Q: What is the target, and where does the binder sit on it?

A: It is a PadR family transcriptional regulator from Paraburkholderia, or possibly one domain of that protein. An 85-residue minibinder lies across several of its helices and neighbouring strands. All structures and binding effects here come from computer models, not measurements.

Q: The target sequence is: MHAIVHALSLTGPVKADKSLSSHIDLTILAALDKQPMHGYALIAHLREVSDGLFDFPEGTIYPVLHALEQKGFVESDWEIGESGRKRRSYSITAAGKTELAGKAARWAQFSKAIDRFLRAAKVPKKA

The starting binder is: PPPNMPPEVAAKLAEMKTTLNALLAEINAAGDDSPVAKKLKKATKKLLKDIEKVEKKDATDYTDDLDYLYYNLYSIIFKWADYIQ

How do they meet?

A: The binder's third helix does most of the touching, running from the target's strands near Trp78 and Arg87, past Tyr40 and Tyr62, to Ile4. The binder's first helix reaches the target's Glu58 and N-terminus. Each mutant is compared with the parent, the best binder so far.

Q: What does Pro2Ser + Thr63Asn do?

A: It is predicted to impair binding. Binder position 2, in a loop, has no lasting contact either way, and Asn63 rests against the target's Tyr40 as threonine does. The contacts don't explain the loss, and neither mutation can be blamed separately.

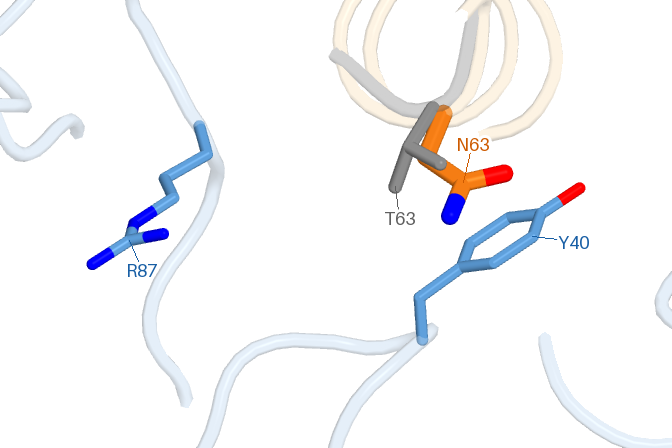
Thr63Asn near the target's Tyr40 and Arg87, with the old side chain gray, the new one orange and target residues blue. Each close-up shows one of several predicted models, with close polar atoms joined by dashes; the description keeps to bonds found in a majority of the models.

Q: How about Leu66Glu, in the third helix?

A: This mutant scores below the parent. Leucine lies against the target's Tyr40. Glutamate keeps that contact and adds a hydrogen bond, but brings a negative charge close to the target's Glu58. Repulsion and the loss of leucine's nonpolar surface may outweigh the gains, which include new contacts with the target's Leu10.

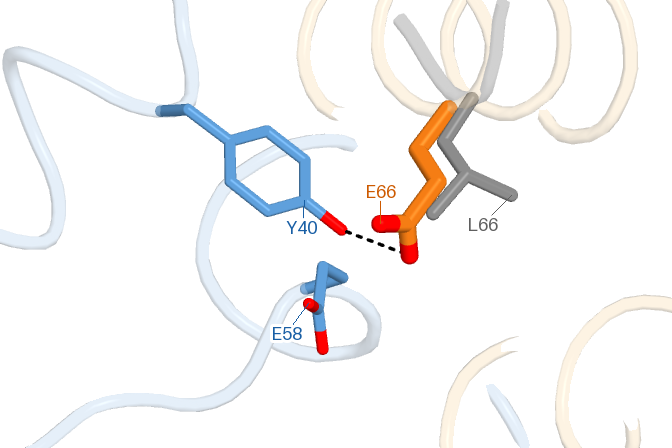
Leu66Glu with the target's Tyr40 and Glu58.

Q: And Asp65Lys + Asp67Asn?

A: The pair comes out far behind in the prediction, with no reliable placement of the binder. In the parent, Asp65 forms a salt bridge with the target's Arg85, while Asp67 hydrogen-bonds to the target's Tyr62 and Arg88 backbone. Removing both negative charges and adding a positive one probably suits this arginine-rich patch poorly, though each mutation's share is unknown.

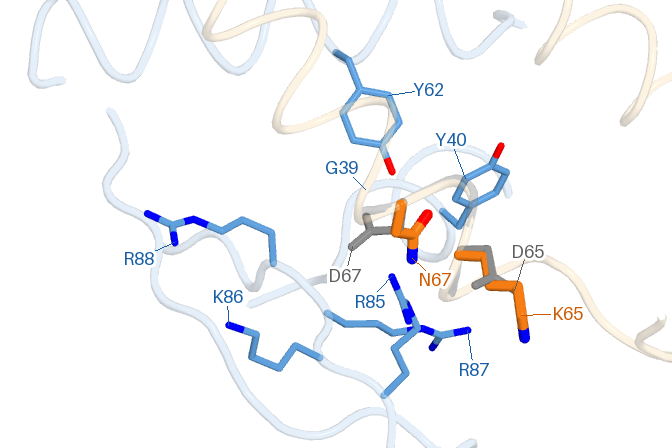
Asp65Lys + Asp67Asn laid onto the parent's pose, near the target's Tyr62, Arg85, Arg87 and Arg88.

Q: What happens with Lys12Arg, in the first helix?

A: Predicted binding is greatly impaired. Lysine both nestles against the target's Glu58 and forms a salt bridge with it. Arginine keeps the bridge but loses the close packing. Its broad tip may fit less well, although the contacts hardly account for so large a drop. Keeping a charge does not guarantee an equivalent residue.

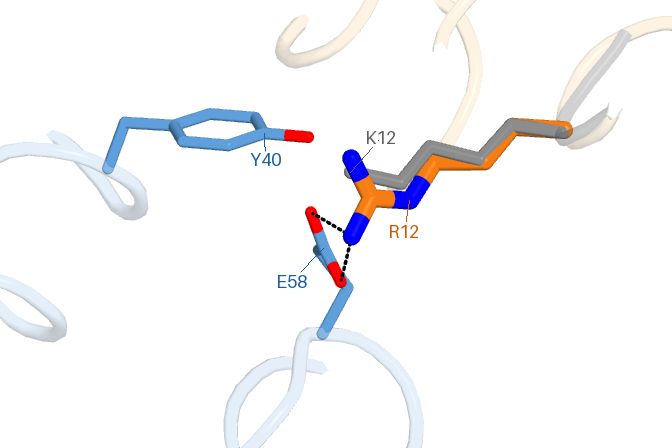
Lys12Arg with the target's Tyr40 and Glu58.

Q: And Glu26Trp, further along that helix?

A: It comes out behind in the prediction. Glutamate hydrogen-bonds to the backbone of the target's Met1 and Ala3. Tryptophan gives up those bonds to lean on the target's Ile4, and the binder's Ile77 and Ile84 lose contacts nearby. An acid probably suits the exposed backbone at the start of a helix better than a bulky ring.

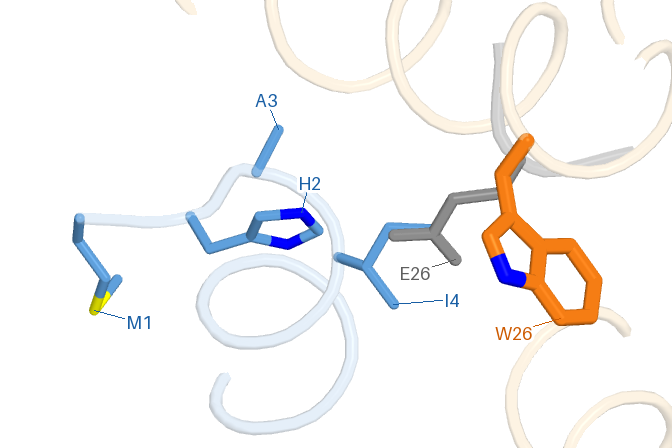
Glu26Trp beside the target's Met1, His2, Ala3 and Ile4.

Q: What does Tyr70Phe do in the third helix?

A: It scores about level with the parent, which stays. Both rings lie against the target's Glu58 and Tyr62, and phenylalanine also touches Tyr40. The tyrosine hydroxyl therefore seems dispensable here.

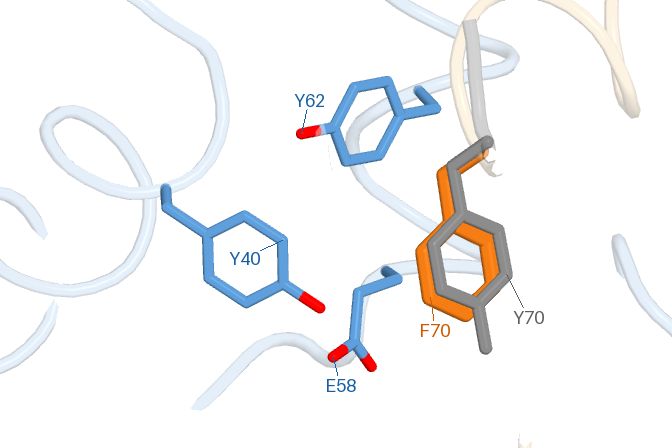
Tyr70Phe among the target's Tyr40, Glu58 and Tyr62.

Q: How does Asp64Trp fare, near the start of that helix?

A: It is predicted to improve binding and becomes the parent. Aspartate hydrogen-bonds to the target's Ser83 and forms a salt bridge with Arg87. Tryptophan gives these up and spreads across the target's strands, touching Glu79, Ile80, Gly81, Arg85, Lys86 and Arg87. The binder's Asp67 and Tyr68 also gain packing. A broad ring covering backbone and the nonpolar stems of long side chains is plausibly worth more than polar bonds that compete with water.

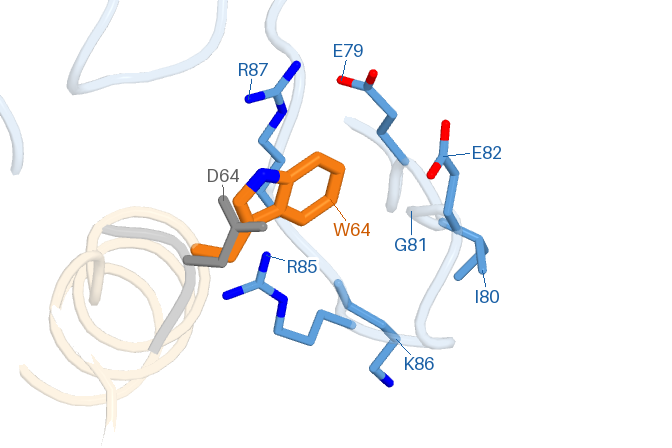
Asp64Trp against the target's Glu79 to Glu82 and Arg85 to Arg87.

Q: What about Leu66Tyr?

A: That scores far below the parent. Tyrosine touches the target's Tyr40 just as leucine does. Elsewhere, the binder's Ile77 loses the target's Leu8, while its Asp61 and Tyr74 pick up contacts. The larger ring may shift the binder, but the size of the loss isn't evident from the contacts.

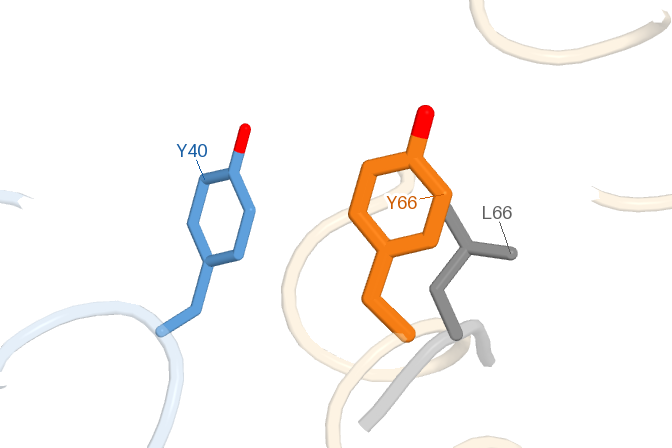
Leu66Tyr next to the target's Tyr40.

Q: And Ala81Lys, near the end of the third helix?

A: It comes out ahead in the prediction and is carried forward alongside Trp64. Both alanine and lysine touch the target's Ile4, and lysine's long nonpolar stem may cover it better. That is tentative: no new salt bridge appears, and while the binder's Lys12 gains packing with the target's Glu58, its Glu26, Ile77 and Ile84 lose some contacts.

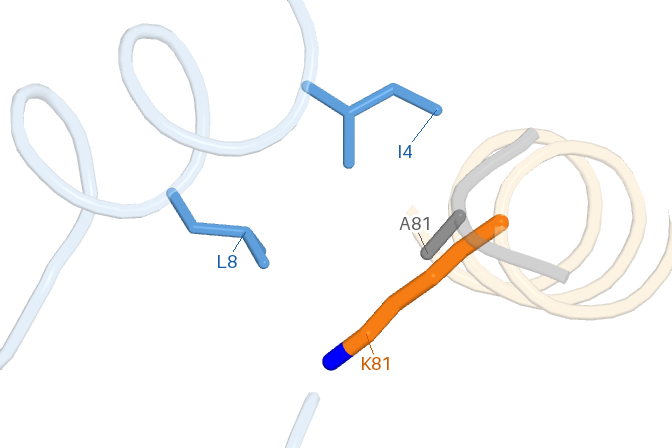
Ala81Lys with the target's Ile4 and Leu8.

Q: What comes of Leu23Ile, in the first helix?

A: Predicted binding is essentially unchanged, so leucine stays. In this parent it has no persistent target contact, and isoleucine only grazes the target's Ile4. A similar side chain at the edge of the interface seems to matter little.

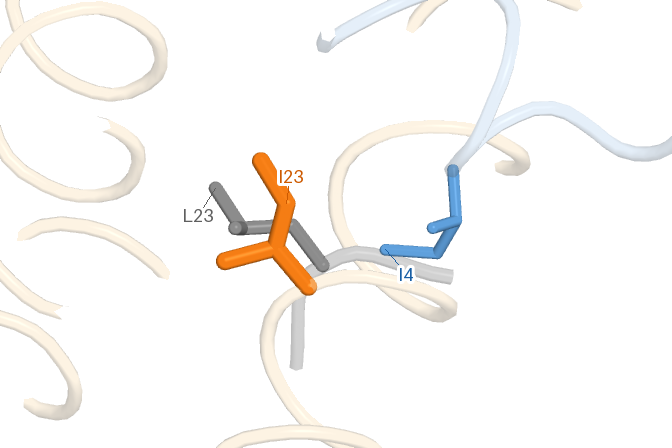
Leu23Ile near the target's Ile4.

Q: How about Lys12Ile + Tyr71Phe?

A: Together they are predicted to impair binding severely, and the complex has no trustworthy arrangement. Isoleucine cannot make Lys12's salt bridge to the target's Glu58. The binder's Tyr71, in the third helix, lies against the target's Trp78 and Arg88 and hydrogen-bonds to the latter, which a phenylalanine ring cannot do. Either loss, or both, could be responsible.

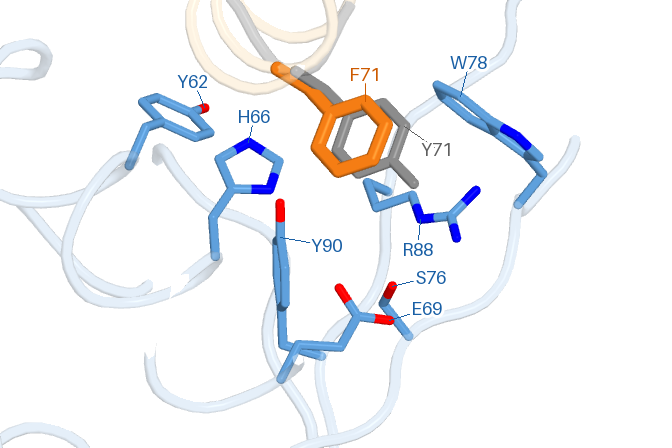
Tyr71Phe with nearby target residues, including Trp78, Arg88 and Tyr90.

Q: And Lys12His?

A: The prediction is about even, and lysine is kept. Histidine replaces the packing and salt bridge with a hydrogen bond to the target's Glu58, while the binder's Tyr74 loses touch with the target's Gly59. Since arginine fares so much worse, a well-fitting polar partner seems to count for more here than a full positive charge.

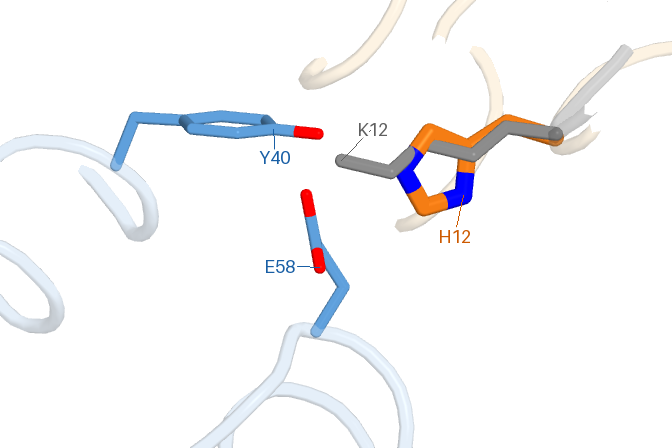
Lys12His with the target's Tyr40 and Glu58.

Q: What does Leu66Val do?

A: It falls behind in the prediction. Valine still touches the target's Tyr40, and the binder's Asp61 gains a backbone hydrogen bond to the target's Arg85. However, valine is shorter and less comfortable in a helix. With glutamate and tyrosine also scoring lower, the position appears to favor leucine's particular size and nonpolar shape.

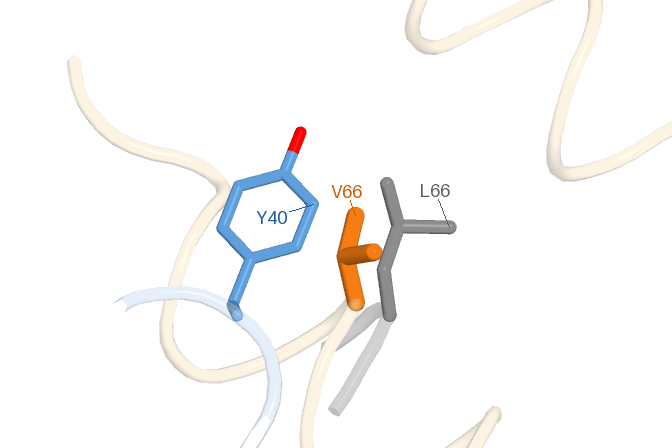
Leu66Val next to the target's Tyr40.

Q: And Trp64Arg?

A: This mutant scores well below the parent, a large drop. Of tryptophan's wide footprint, arginine keeps only the target's Arg85 and Arg87, and it puts a positive charge beside Arg87. The binder's Lys12 and Asp67 lose packing too. Reduced coverage and repulsion probably both contribute.

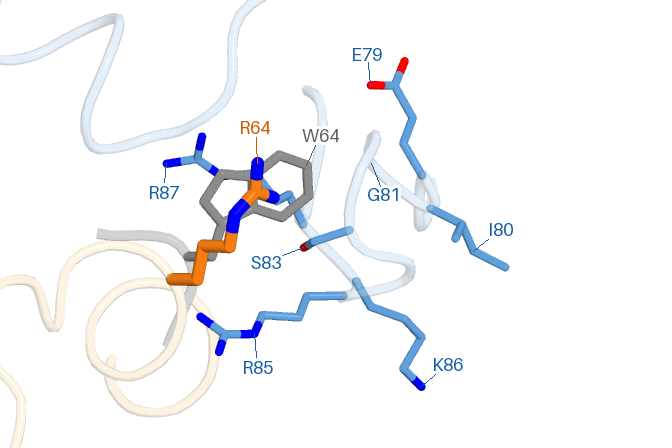
Trp64Arg by the target's Glu79 to Gly81, Ser83 and Arg85 to Arg87.

Q: How does Tyr68Asp fare, one helical turn along?

A: It makes little difference to predicted binding, and tyrosine remains. The ring rests on the target's Trp78 and Lys86, whereas aspartate just brushes Lys86 and Arg88. The binder's Trp64 also loses part of its footprint, while its Glu26 and Ile27 gain contacts at the target's N-terminus. Those gains, or an acid's attraction to a basic patch, may offset the lost packing.

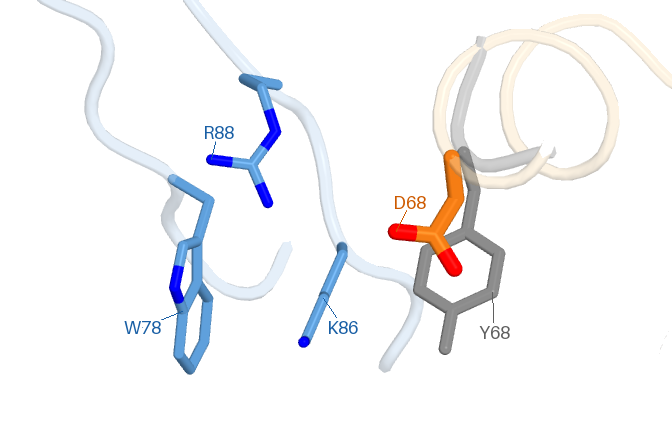
Tyr68Asp with the target's Trp78, Lys86 and Arg88.

Q: What about Tyr71Arg?

A: It lands far behind in the prediction, without a dependable binding position. The tyrosine ring that meets the target's Trp78 and Arg88 is gone, along with its hydrogen-bonding hydroxyl, and a positive side chain would now face Arg88. Both mutants lacking this tyrosine do badly, but this one isolates the position.

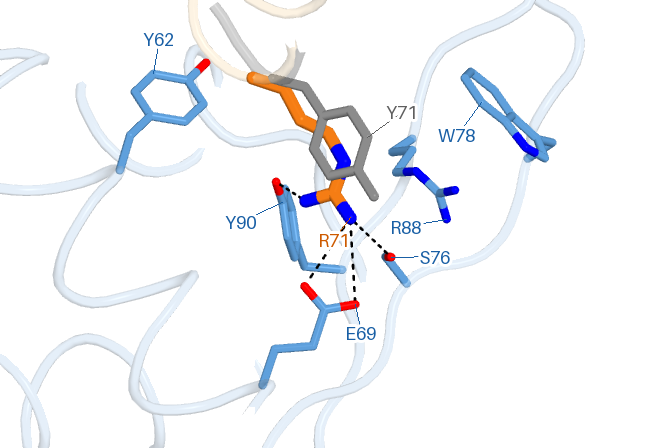
Tyr71Arg with surrounding target residues, including Tyr62, Trp78, Arg88 and Tyr90.

Q: And Ala59Glu + Tyr70Trp?

A: The pair scores above the parent and replaces it, so both mutations are retained. Ala59, in the loop before the binder's third helix, has no regular contact, whereas glutamate forms a salt bridge with the target's Arg85. Trp70 keeps tyrosine's contacts with the target's Glu58 and Tyr62, and adds packing and a hydrogen bond with Tyr40. Both changes look useful, but neither appears alone, so the credit can't be divided.

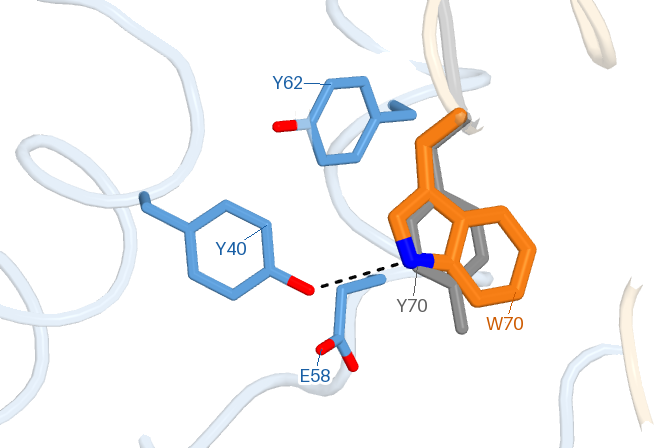
Tyr70Trp among the target's Tyr40, Glu58 and Tyr62.

Q: What does Ser75Arg do, in the third helix?

A: It neither improves nor impairs predicted binding appreciably, so serine stays. Serine only skims the target's His66. The mutant makes a backbone hydrogen bond with that residue, and the binder's Trp80 gains contact with the target's Ile4, but these additions bring no clear benefit.

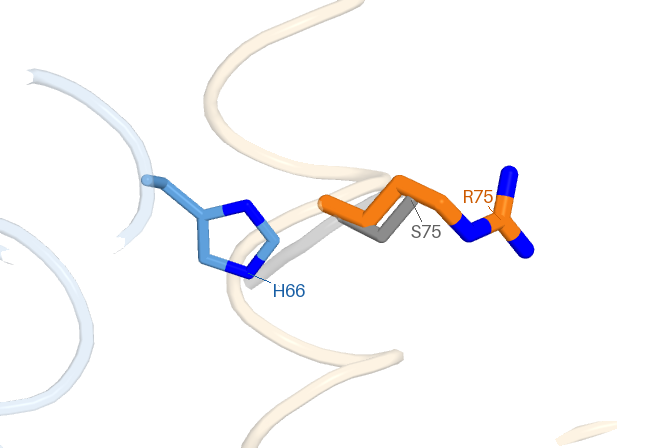
Ser75Arg beside the target's His66.

Q: Which design is best overall?

A: The one carrying Ala59Glu + Asp64Trp + Tyr70Trp + Ala81Lys. It scores far above the starting binder in predicted binding, and its interface is modelled with confidence. Its sequence is: PPPNMPPEVAAKLAEMKTTLNALLAEINAAGDDSPVAKKLKKATKKLLKDIEKVEKKDETDYTWDLDYLWYNLYSIIFKWKDYIQ

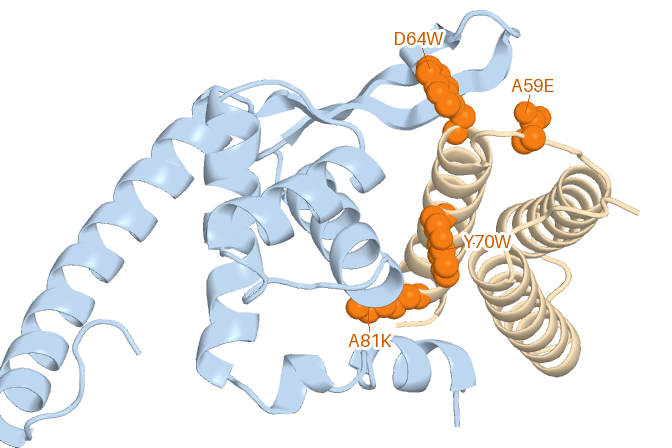
The whole final complex, with the target pale blue, the binder pale orange and side chains that differ from the start as orange spheres.

Q: So what does this target want from a binder?

A: The predictions favor a helix presenting aromatic side chains, with acids facing the target's arginines. On the binder, the clearest preferences are Trp64 spread over the target's strands, Tyr71 against the target's Trp78 and Arg88, and Leu66 against its Tyr40. Binder position 70 accepts an aromatic ring, with tryptophan favored in company with Glu59. The binder's Asp65 and Asp67 are best kept, on evidence from changing them together.

Toward the edges, the predictions favor lysine or histidine at binder position 12 facing the target's Glu58, glutamate at 26 by the target's N-terminus, and lysine over alanine at 81. The binder's Tyr74, Ile77 and Phe78 also line the modelled interface, though no mutant probes them. Binder positions 23, 68 and 75 tolerate the substitutions tried.

They disfavor positive charges facing the target's Arg85, Arg87 and Arg88, arginine at binder position 12, tryptophan at 26, and acidic, larger or smaller replacements for the binder's Leu66.